User: The target is a STAS/SEC14 domain-containing protein from Zhouia.

Target sequence: MNEKYKYYYDPNTRILYRAHYGNISIEDIFESWNLAIKNNLIPKDVNGFILDYRDANLNVNLADHKKIIAYFDTREDQFGGKKFAVLVDTPKNTVVPFVIEHTPKHYILKTFTTEEAAIDWMLNNEYP

Starting nanobody, numbered sequentially: QVQLVESGGGSVQPGESLRLSCQASGRTVSTYTTAWYRQAPGKQRELVARITSLGNTNYGDSAWGRFTISRDNTRNTVYLQMTSLNVEDTAVYYCNGFYPRLRRNFEPNSYWGRGTQVTVSS

Predicted structure:
Amino acid sequence: MNEKYKYYYDPNTRILYRAHYGNISIEDIFESWNLAIKNNLIPKDVNGFILDYRDANLNVNLADHKKIIAYFDTREDQFGGKKFAVLVDTPKNTVVPFVIEHTPKHYILKTFTTEEAAIDWMLNNEYP
Amino acid sequence: QVQLVESGGGSVQPGESLRLSCQASGRTVSTYTTAWYRQAPGKQRELVARITSLGNTNYGDSAWGRFTISRDNTRNTVYLQMTSLNVEDTAVYYCNGFYPRLRRNFEPNSYWGRGTQVTVSS
């Protein structure tokens, strides 16, 4: 089975991991998250999300970045105030996530090239 | 495979100190996140301390200011230095490791030791 998405939830850190494969369009993003919500794949107490696009082709126009932001901003129950670490390691896959990173929104997104840095950032809190 | 073996537990009086050790095999402790959790009878397991692969540390509310997590890569061991122990610290302490294998085969793994008992009583 050639799946476009694989999920893993670590209950110890409350991080939801999602790996991406193949060509990922804006429609794929909306449909896949709609399905994840419908199927209760997002635990209520989730700390944050690590989204790995390094084995995928993120085929989204830069002009559509605000549509992506609006999708997540209007779903505050699932995503409000949450951290999204996005793993990207090519210029093509980095452009849209990087623009989203620096655009005002109701959640927090940051791009990384390694899972170690993403996990470190996800688990870093302001307490000691 | 990663195997984690805790040691250093025992019985102490309030105010005393203990150092717990979590010795790892299989993979170097610097390549994954290691944490100490504890579970007292009738209570849920709670985070005590965590050290990430990059060396940043976090502490649970109960450990703040009294406990220190550290890592020795040459001994492949993570330590929990506990000071000013009190009766509420009585629990089984568990070492946990998480190795995030996300690329290619997507095989993230979480590993647990068997635990070591800490008892604080007067």

Every structure and binding outcome here is computed, not measured.

The first mutant changes the nanobody's asparagine 105 to glutamine and phenylalanine 106 to glycine. In CDR3, Asn105 grazes target Lys6, while Phe106 rests on target Lys6, Tyr7, Tyr8 and Ala19. Would it be preferred over the starting design?

Model: No, predicted binding is far weaker, with no reliable pose. Glycine probably leaves that strand surface uncovered, though either mutation could contribute.

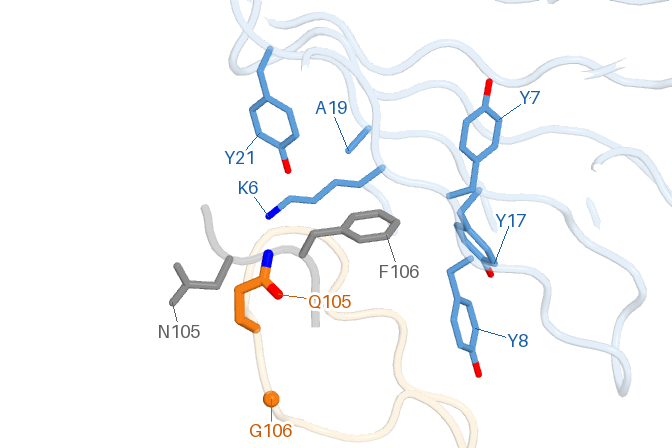
Phenylalanine 106 to glycine and asparagine 105 to glutamine, overlaid on the earlier pose near target Tyr8 (old side chains gray, new orange, target blue). These views use one predicted model apiece and draw its polar contacts as dashes; a bond that most other predictions lack is treated as absent in the text.

User: Do asparagine 56 to leucine and phenylalanine 98 to tryptophan hurt binding? Asn56 in CDR2 hydrogen-bonds to target Asp120; Phe98 in CDR3 contacts target Tyr8, Asp10 and Tyr17.

Model: Yes, severely in the prediction, and no convincing complex forms. Leucine cannot make that hydrogen bond, and tryptophan may be too bulky.

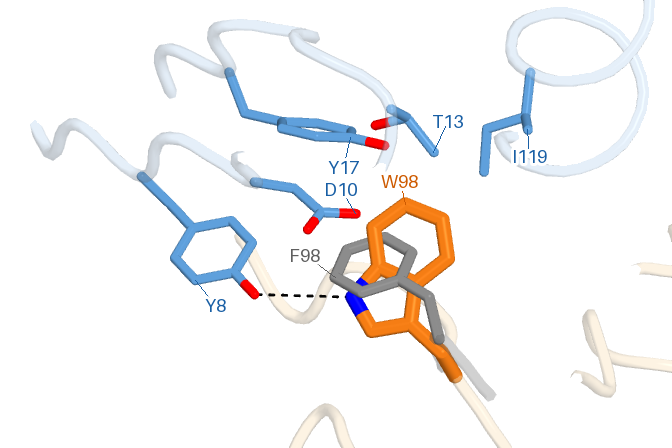
Phenylalanine 98 to tryptophan, near target Tyr8 and Tyr17.

User: With leucine 54 to lysine and phenylalanine 98 to valine, would binding stay the same? Leu54 in CDR2 lies against target Ala117 and Asp120.

Model: No, it is predicted to fall sharply, leaving the pose uncertain. Valine may be too small to replace the ring between the target's tyrosines.

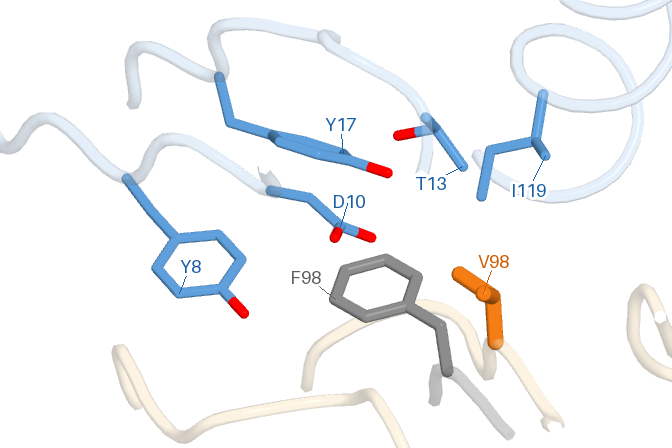
Phenylalanine 98 to valine, near target Tyr8 and Tyr17.

User: Would leucine 54 to isoleucine with serine 110 to aspartate be preferred? Ser110 only brushes target Asn12.

Model: No, the current lead, still the starting design, is predicted to bind far better. The mutant has no dependable pose, and the old contacts don't explain so large a loss.

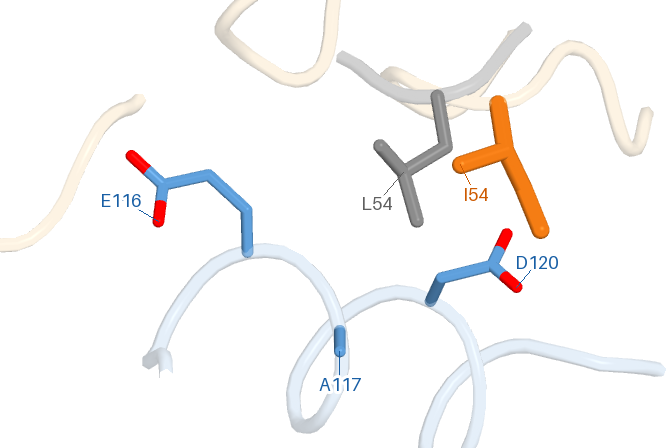
Leucine 54 to isoleucine, near target Ala117 and Asp120.

User: Do asparagine 58 to aspartate and asparagine 96 to serine hurt? Asn58 hydrogen-bonds to the backbone of target Leu123; Asn96 skims target Asn12.

Model: Yes, predicted binding drops steeply, without a settled pose. Aspartate's side chain cannot donate a hydrogen bond, which may matter here.

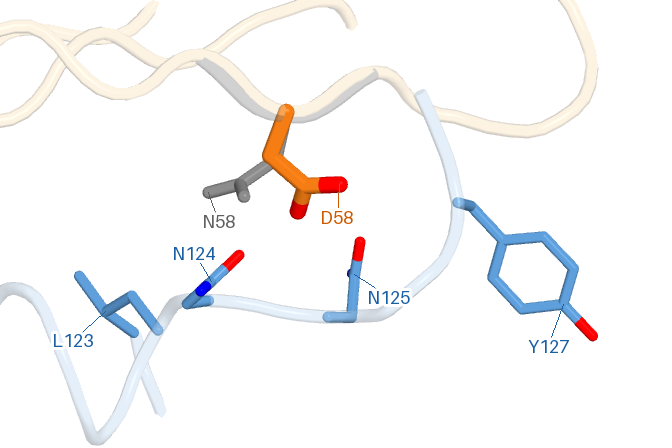
Asparagine 58 to aspartate, overlaid on the earlier pose near target Leu123.

User: Would leucine 102 to glutamate with arginine 103 to lysine leave binding unchanged? Leu102 touches target Tyr17 and Glu115. Arg103 forms salt bridges with target Asp55 and Asp89 and hydrogen-bonds to the backbone of the like-charged Arg54.

Model: No, it is expected to decrease greatly, and no trustworthy pose emerges. The new glutamate may repel target Glu115, and lysine offers fewer hydrogen bonds than arginine.

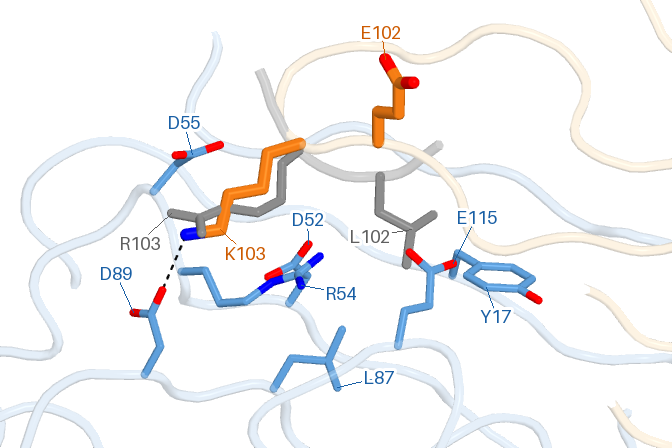
Leucine 102 to glutamate and arginine 103 to lysine, near target Asp55 and Glu115.

User: Would threonine 34 to valine with phenylalanine 106 to leucine be preferred? Unlike Phe106, Thr34 makes no lasting target contact.

Model: No, the current lead is predicted to bind better. Neither new residue holds the target, and Arg103 loses its hydrogen bond to target Arg54, although Pro100 gains target Tyr17. Leucine seems a poor substitute for the flat ring.

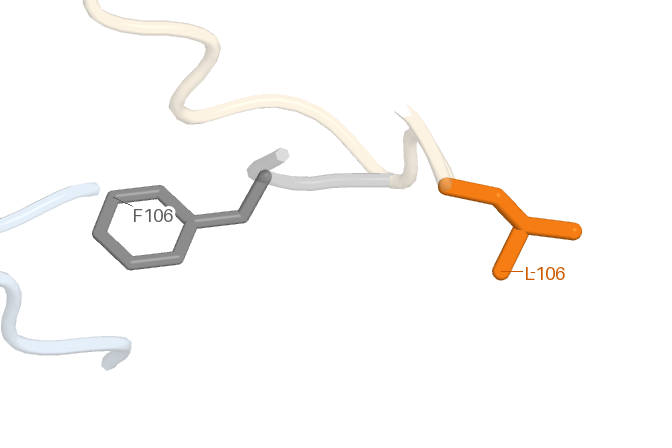
Phenylalanine 106 to leucine, with the old binder overlaid on the new pose and no target residue close enough to draw.

User: Do threonine 33 to leucine and leucine 102 to isoleucine hurt? Thr33 in CDR1 scarcely reaches target Ile119 and Leu123.

Model: No, they help greatly in the prediction, and this becomes the current lead. Leu33 packs against target Leu123, while Ile102 keeps target Tyr17 and Glu115 and adds Asp52 and Leu87. The nanobody's Arg50 also hydrogen-bonds to the backbone of target Asn12. Better nonpolar packing at either position could explain the gain.

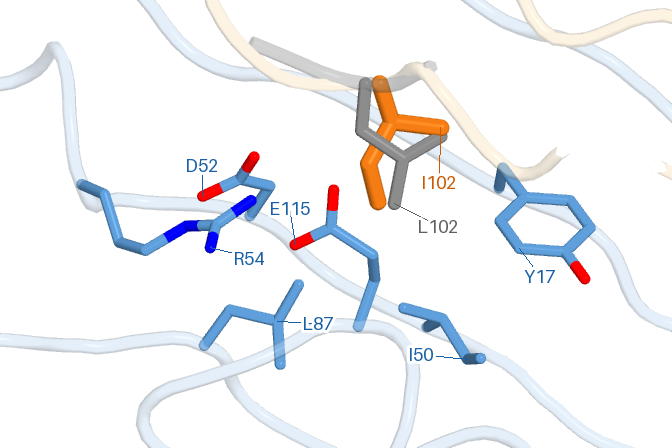
Leucine 102 to isoleucine, near target Tyr17, Asp52 and Leu87.

User: Would binding stay the same with asparagine 96 to threonine and arginine 103, the salt-bridging residue, to aspartate?

Model: No, modelled binding collapses, with no credible pose. Target Asp55 and Asp89 probably repel the added negative charge.

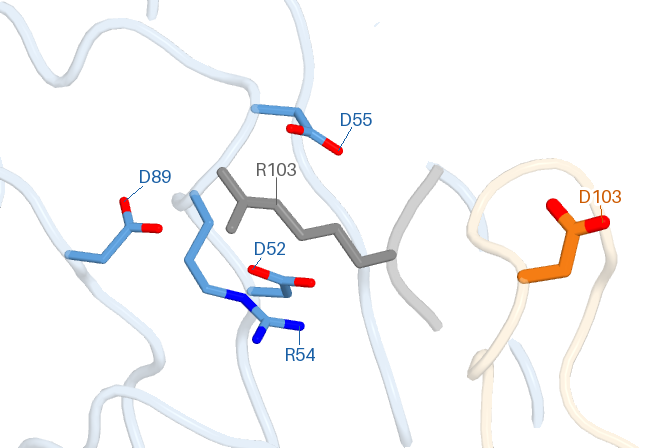
Arginine 103 to aspartate, overlaid on the earlier pose near target Asp55 and Asp89.

User: Would arginine 103 to lysine with phenylalanine 106 to leucine be preferred, changing both the salt-bridging residue and the ring?

Model: No, the current lead is predicted to bind far better. Lys103 touches target Asp55 without a salt bridge, Leu106 only grazes target Tyr8, and Ile102 loses target Leu87 and Glu115. The whole loop appears to loosen.

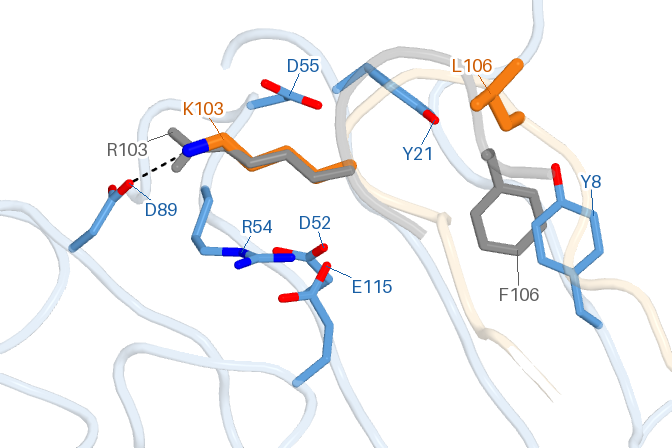
Arginine 103 to lysine and phenylalanine 106 to leucine, near target Tyr8 and Asp55.

User: Do phenylalanine 106 to tyrosine and serine 110 to proline hurt? Ser110 now brushes target Tyr8 and Asn12.

Model: Yes, heavily, according to the prediction. Tyr106 merely skims target Lys6, Pro110 skims target Tyr8, and Ile102 suffers the same losses. The hydroxyl may not fit, or proline may distort the loop.

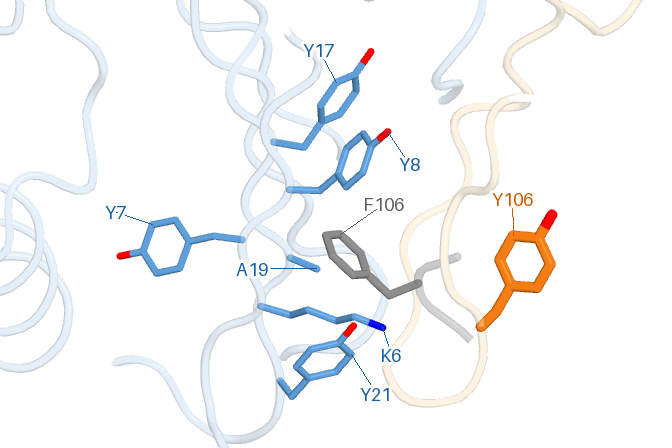
Phenylalanine 106 to tyrosine, near target Lys6, Tyr8 and Ala19.

User: Would isoleucine 102 to valine with asparagine 105 to arginine leave binding unchanged? Ile102 has those four target partners; Asn105 just grazes target Lys6.

Model: No, predicted binding decreases. Val102 keeps only target Glu115, and Arg105 finds no stable partner. Valine is probably too short to fill the space.

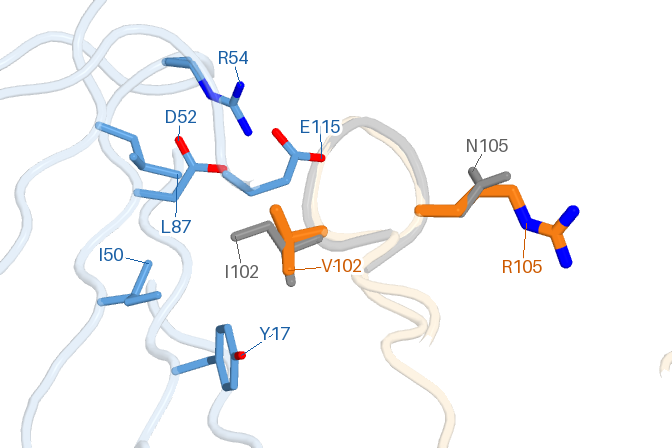
Isoleucine 102 to valine and asparagine 105 to arginine, with target Tyr17, Leu87 and Glu115.

User: Would asparagine 96 to glutamine with arginine 103 to glutamate be preferred? These sit by target Asn12 and Asp55, respectively.

Model: No, predicted binding is much weaker and the pose unresolved. Charge repulsion is again plausible, but both acidic substitutions come with a mutation at 96.

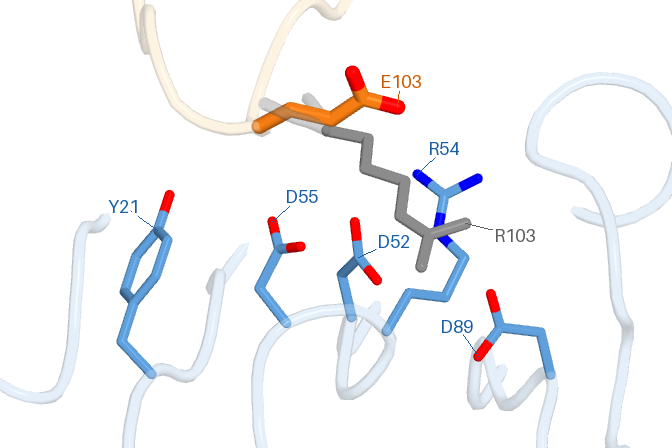
Arginine 103 to glutamate, near target Asp55 and Asp89.

User: Do proline 108 to isoleucine and asparagine 109 to arginine hurt? Pro108 rests on target Tyr8; Asn109 has no consistent contact.

Model: No, they are predicted to help, and both join the current lead. Ile108 covers target Tyr8 and Tyr17, while Arg109 brushes Tyr8. Ile102 gives up target Tyr17 and Leu87 but gains a backbone hydrogen bond to Glu115, and Arg101 forms salt bridges with target Glu115 and Glu116. Broader coverage of the tyrosines or a repositioned loop may be responsible.

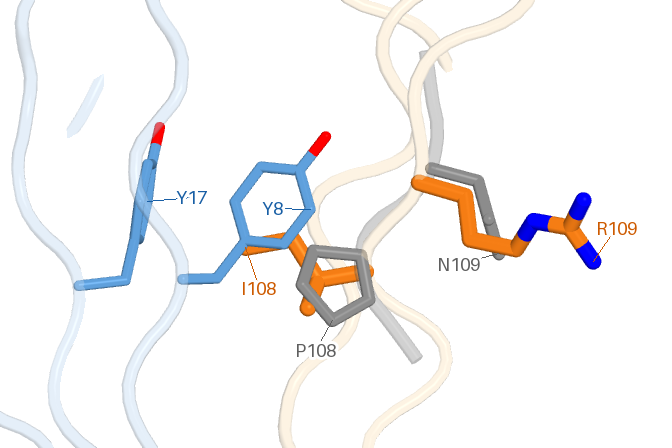
Proline 108 to isoleucine and asparagine 109 to arginine, near target Tyr8 and Tyr17.

User: Would binding stay the same with leucine 54 to arginine and isoleucine 102 to phenylalanine? Leu54 now touches target Glu116 and Asp120; Ile102 touches target Asp52 and Glu115.

Model: No, it is expected to decrease. The new Arg54 meets target Ala117 and Asp120 without a salt bridge. Phe102 adds target Tyr17, and its backbone hydrogen bond moves to target Tyr21. Tyr32 gains contacts, but Pro100 and Arg101 lose target Glu115, suggesting that the extra bulk displaces the loop.

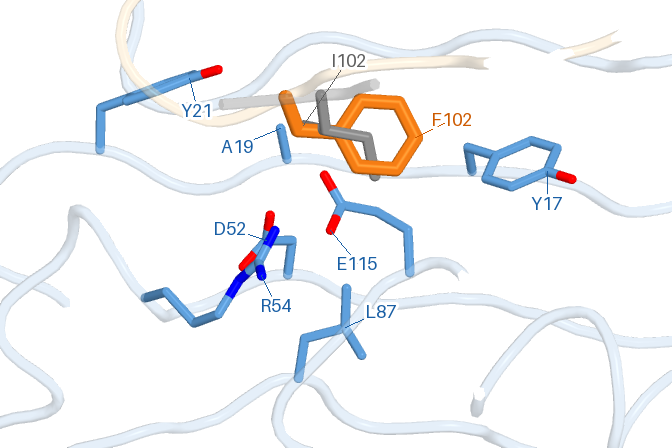
Isoleucine 102 to phenylalanine, near target Tyr17, Tyr21 and Glu115.

User: Would tyrosine 32 to leucine with arginine 103 to tyrosine be preferred? Tyr32 has no steady contact; Arg103 still bridges to target Asp55 and Asp89.

Model: Yes, it is predicted to bind better and becomes the current lead. Leu32 stays off the target. Tyr103 packs against target Arg54 and Asp55 and makes a backbone hydrogen bond to Glu115. Arg101 loses its salt bridges, but Arg104 gains one with target Asp55. A neutral ring may avoid repelling target Arg54, though Leu32 could contribute indirectly.

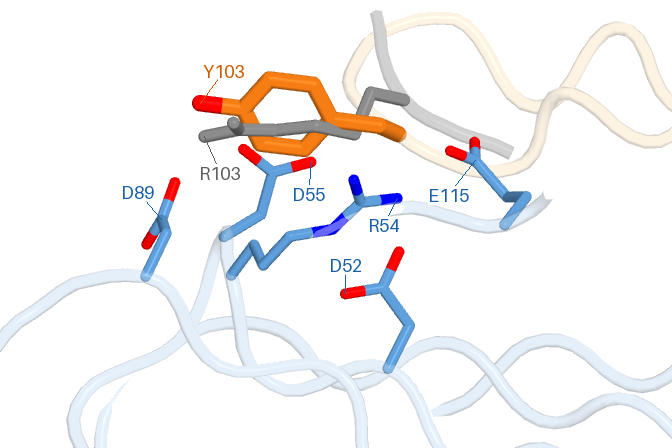
Arginine 103 to tyrosine, near target Arg54, Asp55 and Glu115.

User: Which design is best overall, and what does this target want?

Model: That last mutant, with a confident modelled interface and far better predicted binding than the start: QVQLVESGGGSVQPGESLRLSCQASGRTVSTLLTAWYRQAPGKQRELVARITSLGNTNYGDSAWGRFTISRDNTRNTVYLQMTSLNVEDTAVYYCNGFYPRIYRNFEIRSYWGRGTQVTVSS

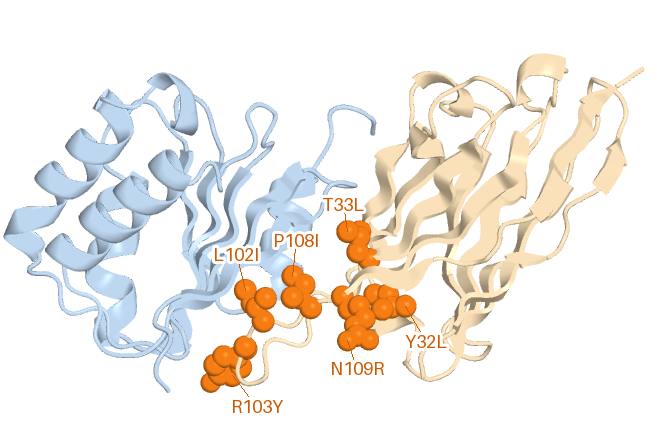
The final complex, with target pale blue, nanobody pale orange and mutated side chains as orange spheres.

Because the mutations come in pairs, individual roles are inferred. Against the target's strands, the predictions favor nanobody Phe98, Phe106 and Ile108 covering the surface around Tyr8 and Tyr17. Along the target's helix, they favor nonpolar Leu33 and Leu54, with Thr52 and Asn56 hydrogen-bonding to target Asp120 and Asn58 to the Leu123 backbone. Near target Asp52, Asp55 and Glu115, they favor medium-sized Ile102, aromatic Tyr103 and positively charged Arg104.

They disfavor replacing either phenylalanine, shrinking or enlarging residue 102, putting lysine at 103, and placing acidic side chains at 58, 102 or 103.